# Nanobody variants against a stress responsive alpha-beta barrel protein

The target is a stress responsive alpha-beta barrel domain-containing protein from Bacillota.

Target sequence: MIRHIVMWNHKDDFNHEEKVINAQKVKNELESLPQMIDGIISLNVIINPLSTSNREIILNSLFESEDHLQQYQVHPEHVRVSQFVGSVVKDRVCIDFEVDE

Starting nanobody, numbered sequentially along the chain: EVQLVESGGGLVQAGGSLRLSCAASGFTVGGYYMGWYRQAPGKQRVVVASINTRGTTGYPDSVKGRFTISRDNAKNTVYLQMNSLKPEDTAVYYCAKGGKYNPYDGHWGQGTQVTVSS

Structure prediction before any mutation:
Amino acid sequence: MIRHIVMWNHKDDFNHEEKVINAQKVKNELESLPQMIDGIISLNVIINPLSTSNREIILNSLFESEDHLQQYQVHPEHVRVSQFVGSVVKDRVCIDFEVDE
Amino acid sequence: EVQLVESGGGLVQAGGSLRLSCAASGFTVGGYYMGWYRQAPGKQRVVVASINTRGTTGYPDSVKGRFTISRDNAKNTVYLQMNSLKPEDTAVYYCAKGGKYNPYDGHWGQGTQVTVSS
Repeated sequence: MIRHIVMWNHKDDFNHEEKVINAQKVKNELESLPQMIDGIISLNVIINPLSTSNREIILNSLFESEDHLQQYQVHPEHVRVSQFVGSVVKDRVCIDFEVDE
Repeated sequence: EVQLVESGGGLVQAGGSLRLSCAASGFTVGGYYMGWYRQAPGKQRVVVASINTRGTTGYPDSVKGRFTISRDNAKNTVYLQMNSLKPEDTAVYYCAKGGKYNPYDGHWGQGTQVTVSS
């Protein structure tokens, strides 16, 4: 199985109310993908991390295989969601690693 | 400077084929996600093909089996082969550069018109 973790900050262009709306839409759109895309074991978006965090939005996902992760990344629904996410976030970091579960 | 130049659009009859080309400069196409998008009049711009750095491709159901994205790293060019064209495929087609790990990073070409007559 593959753990896929991505983290972002909000773009500076938004006020507090806009950031709340944007984060909720990022969460809703990404968490809708397991119903549309094969091979996602779990996918959860955290939009209110603890204050010790240096990132503001976290995707924590688990995939059946590396091939499923690659198919997810090119899937038309993920591409659509990535366009929205990219319009409201910055400072993307990502780590992918194998897990036994 | 990142530049993307689409070509190969035109008028074609339904059932016909076209091959679009996207000549890239300022980066190596094999090192990034690449995609083709289309925009019909009054519609949103939507993805019709994507390819990642490993060569994995994705297509929406509306074009799957008819459209093929490919790239030629030696020519620094991305292609869209469109077969069995339908009038609903009429749109402006755009080439787009993504990131190394993301399908999209905000760079578009100028677009090429494809018109499919019935």

None of these binders has been made or tested, so every structure and binding effect described here is a prediction.

## 1. Tyr33Asn

Q: What does Tyr33Asn, in the binder's CDR1, do to the starting design?

A: Predicted binding is essentially unchanged. Tyr33 packs against target Gln73 and hydrogen bonds to it, whereas the shorter asparagine hardly reaches it. Binder Asn52 picks up a hydrogen bond to Gln73, which may offset the loss. The starting design remains the current lead.

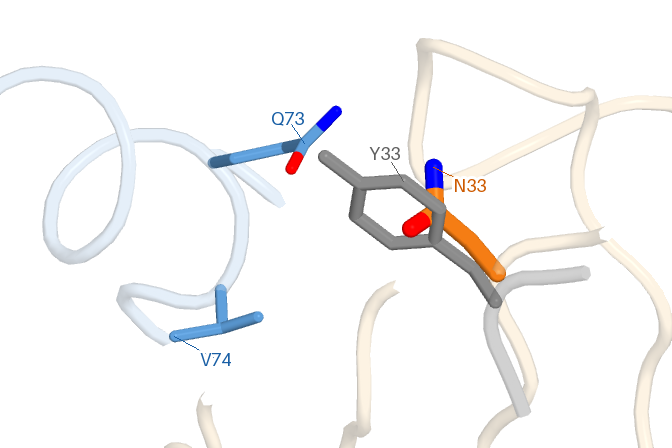
Tyr33Asn beside target Gln73 and Val74, with the old side chain in gray, the new one in orange and target residues in blue. These views use one predicted model apiece and draw its polar contacts as dashes; the description keeps to bonds found in a majority of the models.

## 2. Tyr104Ser

Q: How does the CDR3 replacement Tyr104Ser fare?

A: Predicted binding is much weaker, and tyrosine stays. In the current lead, Tyr104 lies against target Gln83. The variant cannot be placed reliably on the target, so its contacts are unknown, but serine is probably too small to cover the same surface.

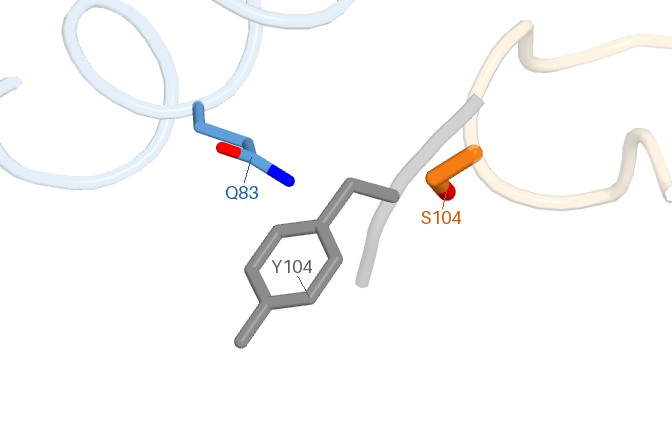
Tyr104Ser with target Gln83.

## 3. Arg54Asn

Q: What follows from Arg54Asn in CDR2?

A: It is predicted to destabilize the complex greatly and is dropped. Arg54 forms a salt bridge with target Glu66 and rests against target Gln70. Asparagine is shorter and uncharged, and the variant has no dependable binding pose, suggesting that this version of the interface relies on the charge pair.

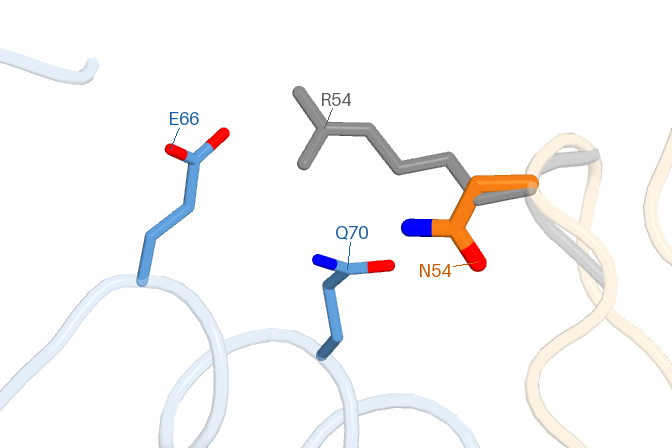
Arg54Asn laid onto the earlier design's pose, with target Glu66 and Gln70.

## 4. Tyr101Ala

Q: What is the effect of Tyr101Ala in CDR3?

A: Predicted binding is sharply reduced, so Tyr101 is retained. The tyrosine only grazes target Gln73 and Arg92, and the variant's placement is uncertain. Such light contacts do not explain the result; the ring may help to shape CDR3.

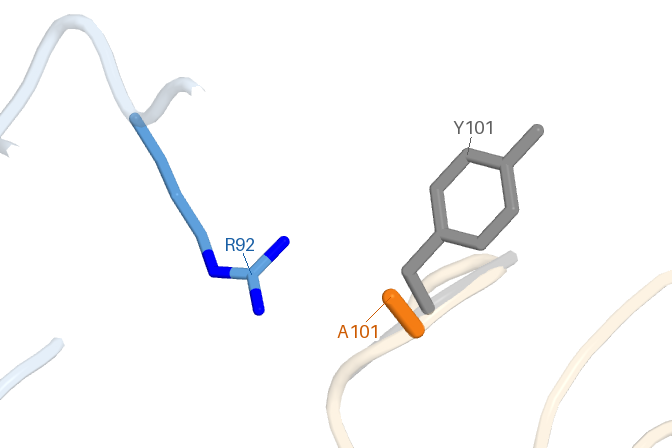
Tyr101Ala laid onto the earlier design's pose, with target Arg92.

## 5. Arg54Lys

Q: How does Arg54Lys in CDR2 compare with the current lead?

A: Predicted binding is about the same, and arginine stays. Lysine preserves the salt bridge to target Glu66 but not the packing against target Gln70, which suggests that charge matters more here. Binder Tyr33 and Ser50 also lose their hydrogen bonds to the target and settle against its Val74.

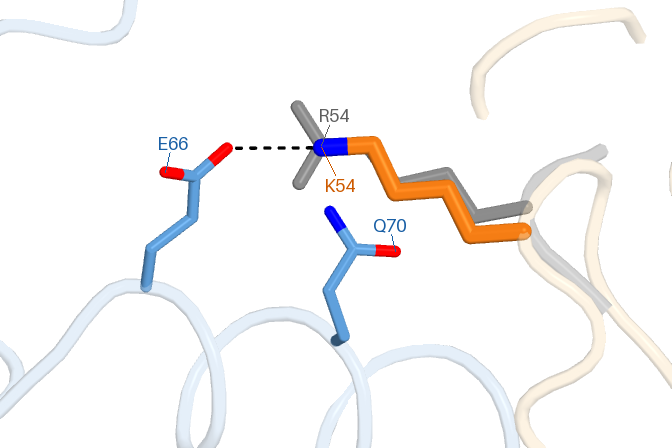
Arg54Lys with target Glu66 and Gln70.

## 6. Asp105Phe

Q: What happens with Asp105Phe in CDR3?

A: Predicted binding is much stronger, and this variant becomes the current lead. Asp105 has no consistent contact with the target. Phe105 packs against target Val79, and its backbone hydrogen bonds to target Gln83, while binder Tyr37 loses contact with that glutamine. Covering a nonpolar valine with an aromatic ring plausibly combines with the new hydrogen bond to give the gain.

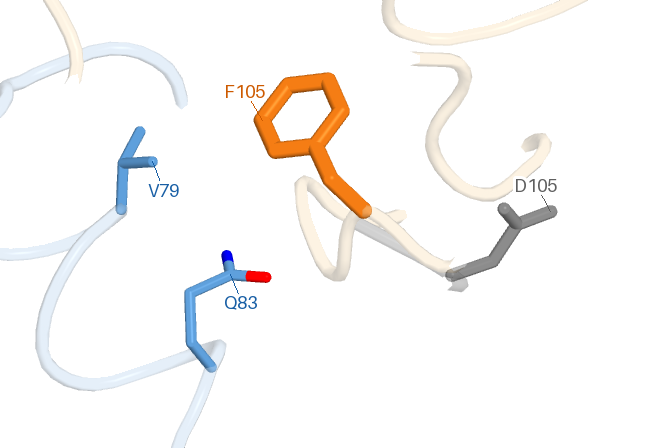
Asp105Phe with target Val79 and Gln83, the old binder laid onto the new pose.

## 7. Arg54Asn

Q: With Phe105 in the binder, what does Arg54Asn do?

A: It leaves predicted binding roughly unchanged and is not adopted. The salt bridge to target Glu66 disappears, and Asn54 merely brushes target Gln70. The contrast with variant 3 suggests that a better anchored CDR3 makes the charge pair dispensable. The cost of a replacement can depend on the rest of the interface.

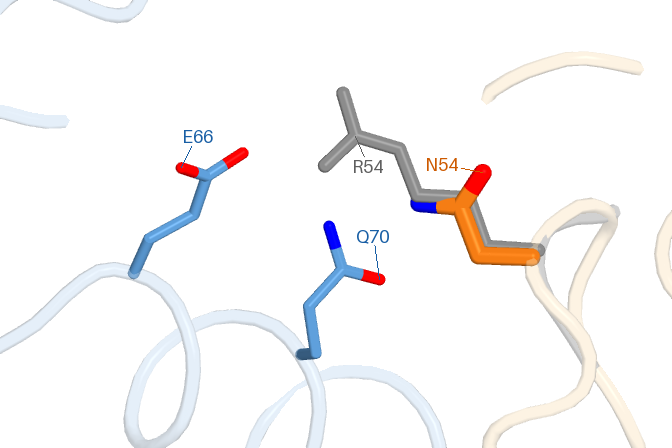
Arg54Asn with target Glu66 and Gln70.

## 8. Asn52Trp

Q: How does the complex respond to Asn52Trp in CDR2?

A: Predicted binding is weaker, and asparagine is kept. In the current lead, Asn52 hydrogen bonds to target Gln70 and touches target Val74. Tryptophan leans on Gln70 but makes neither original interaction, so a compact polar side chain seems the better fit.

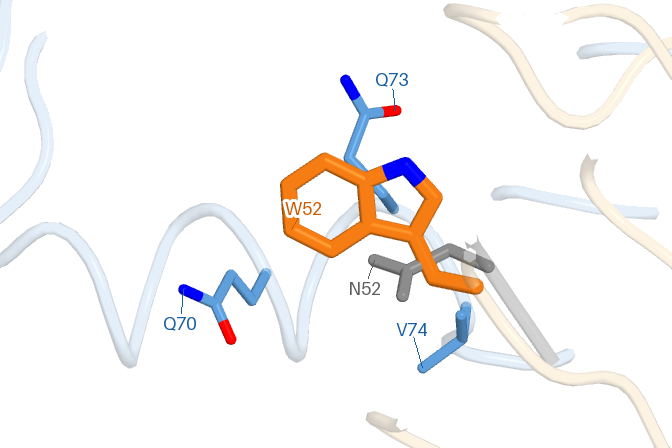
Asn52Trp with target Gln70, Gln73 and Val74.

## 9. Thr56Asn

Q: What comes of Thr56Asn, also in CDR2?

A: There is no clear change in predicted binding, and the current lead stands. Thr56 sits against target Gln70 and Gln71, while asparagine contacts only Gln70. The Gln71 contact appears to contribute little.

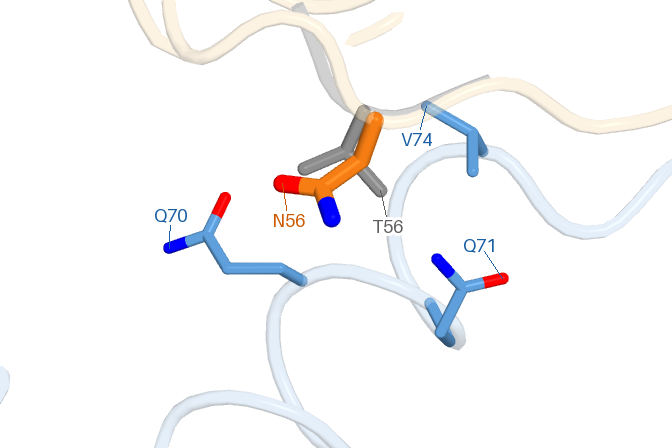
Thr56Asn with target Gln70, Gln71 and Val74.

## 10. Tyr104Met

Q: How does Tyr104Met in CDR3 affect the complex?

A: The replacement is predicted to destabilize it severely and is set aside. Tyr104 now lies across target Gln83 and Gly86, and methionine keeps only the glycine contact. Glycine leaves an open patch on a helix, and a flat ring may span this patch and the nearby glutamine better than a flexible chain can.

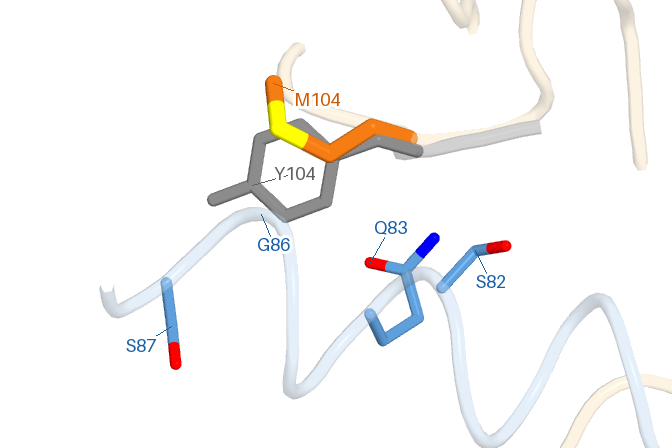
Tyr104Met with target Ser82, Gln83, Gly86 and Ser87.

## 11. Ser50Phe

Q: What does Ser50Phe in CDR2 do?

A: Predicted binding is greatly reduced, so serine stays. Ser50 hydrogen bonds to the backbone of target Val74, and no trustworthy pose emerges for the variant. Phenylalanine has no hydroxyl to make that bond and is probably too bulky so close to the target's main chain.

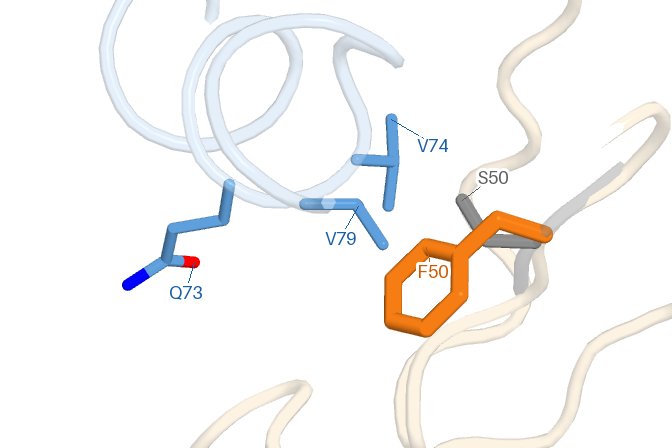
Ser50Phe with target Gln73, Val74 and Val79.

## 12. Tyr104Phe

Q: Where does Tyr104Phe in CDR3 stand against the current lead?

A: Predicted binding is practically unchanged, and tyrosine is carried forward. Phenylalanine covers target Gln83 and Gly86 just as tyrosine does. Taken with the serine and methionine variants, this implies that the aromatic ring matters and its hydroxyl is optional.

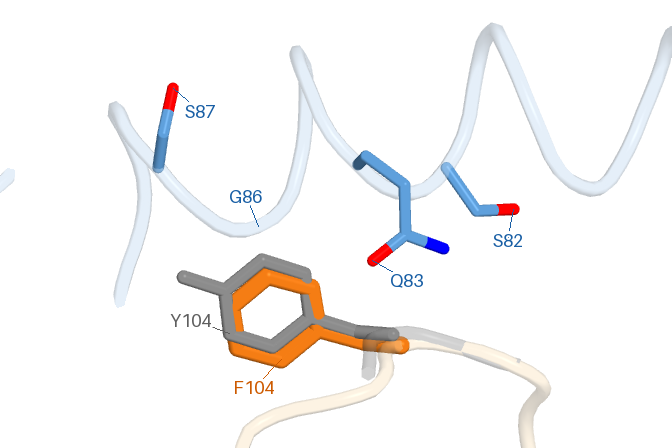
Tyr104Phe with target Ser82, Gln83, Gly86 and Ser87.

## 13. Asn102Trp

Q: What is the result of Asn102Trp in CDR3?

A: It is predicted to stabilize the complex, and Trp102 joins Phe105 in the current lead. Asn102 packs only against target Arg92. Tryptophan keeps that contact and extends to target Trp8, Ser82, Val85 and Gly86. Its broad ring likely helps by burying a partly nonpolar surface where a helix lies beside a strand.

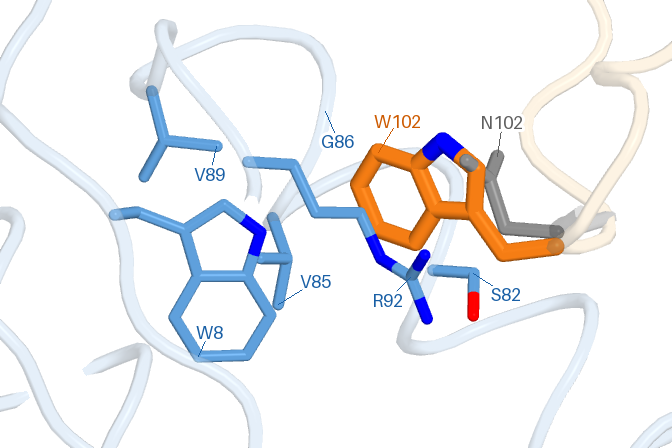
Asn102Trp with target Trp8, Ser82, Val85, Gly86, Val89 and Arg92.

## 14. Ser50Phe

Q: With Trp102 in the binder, how does Ser50Phe fare?

A: Predicted binding is again far weaker, and the variant is dropped. The ring contacts target Val74, Pro76 and Val79, but the hydrogen bond to the Val74 backbone is gone. Binder Tyr33 also parts from target Gln73, binder Val47 leaves target Pro76, and binder Asn52 loses its hydrogen bond to target Gln70. Although binder Thr56 now reaches Val74, the ring seems to wedge its neighbors out of place.

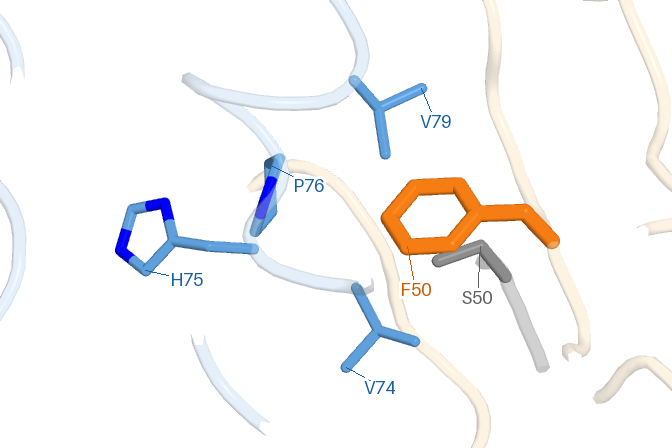
Ser50Phe with target Val74, His75, Pro76 and Val79.

## 15. Ser50Asp

Q: What about Ser50Asp at the same position?

A: Predicted binding is reduced, and Ser50 is kept. Aspartate touches target Val74 without bonding to its backbone, and binder Thr56 slips away from target Gln71. Unlike a hydroxyl, a carboxylate cannot donate a hydrogen bond, and its charge is costly to bury. Both tested replacements lose the backbone bond, which points to its importance.

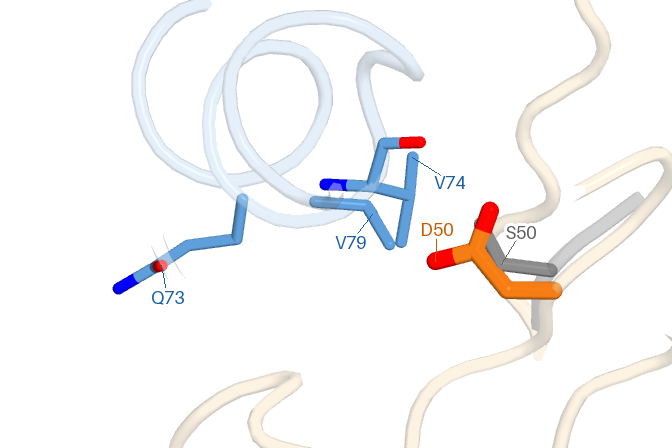
Ser50Asp with target Gln73, Val74 and Val79.

## 16. Tyr59Lys

Q: What effect does Tyr59Lys in CDR2 have?

A: Predicted binding holds about level, and the current lead is retained. Tyrosine and lysine both make only glancing contact with target Pro76, so this position probably lies too near the rim for the replacement to matter.

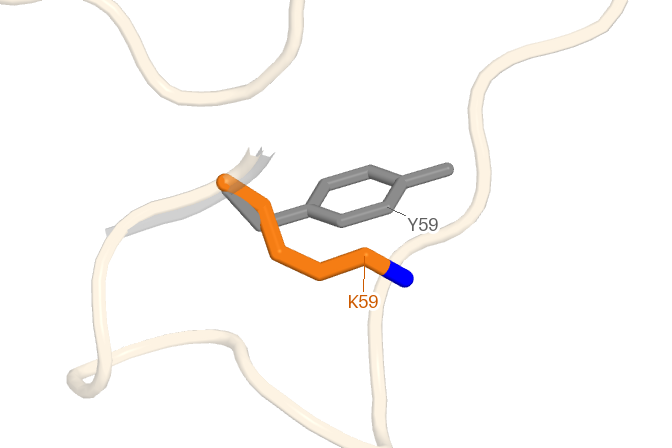
Tyr59Lys, with no target residue close enough to be drawn.

## 17. Pro103Gly

Q: How does Pro103Gly in CDR3 turn out?

A: It is predicted to destabilize the complex, so proline stays. Pro103 nestles against target His78 and Val79. Glycine trades that packing for a backbone hydrogen bond to target Gln83. Binder Tyr33 gains a hydrogen bond to target Gln73, but binder Trp102 loses contact with target Trp8. Proline probably supplies both nonpolar surface and the stiffness that positions the neighboring tryptophan.

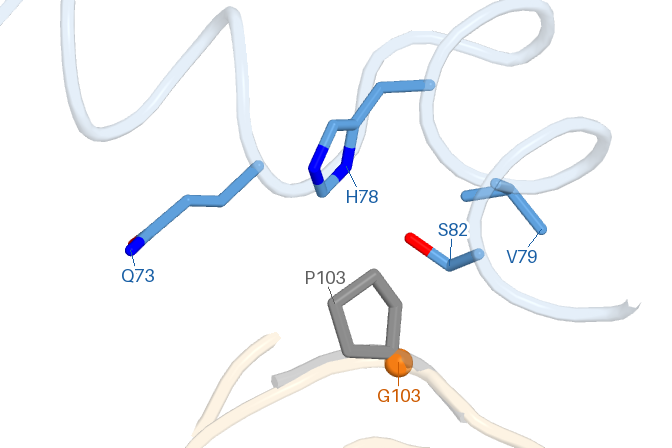
Pro103Gly with target Gln73, His78, Val79 and Ser82.

## What this target wants from a binder

The best design of the series is Asn102Trp+Asp105Phe, with a confidently modelled interface and much stronger predicted binding than the starting nanobody.

Final sequence: EVQLVESGGGLVQAGGSLRLSCAASGFTVGGYYMGWYRQAPGKQRVVVASINTRGTTGYPDSVKGRFTISRDNAKNTVYLQMNSLKPEDTAVYYCAKGGKYWPYFGHWGQGTQVTVSS

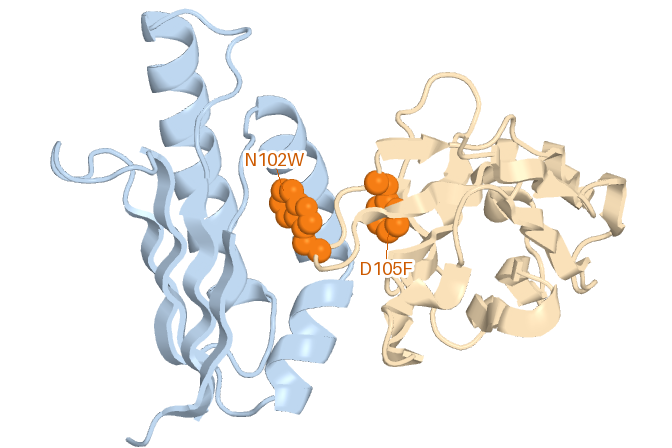
The whole final complex, with the target in pale blue, the binder in pale orange and the side chains that differ from the start as orange spheres.

The predictions favor a CDR3 rich in rings, laid along the target helix from His78 to Gly86. Binder Trp102 reaches from that helix to target Trp8 and Arg92, binder Pro103 fits against target His78 and Val79, and binder Phe105 covers target Val79 while its backbone bonds to target Gln83. Position 104 takes tyrosine or phenylalanine over target Gln83 and Gly86. Binder Tyr101 is also worth keeping, although its contacts do not show why.

In CDR2, the predictions favor small polar side chains: Ser50 to bond with the backbone of target Val74, and Asn52 to bond with target Gln70. Arginine or lysine at binder position 54 pairs with target Glu66, though the charge seems to matter less once Phe105 is present. Binder positions 33, 56 and 59 each tolerate the replacement tried.

The changes to avoid, on these predictions, are bulk or negative charge at binder position 50, tryptophan at 52, and loss of the ring at 101, 103 or 104.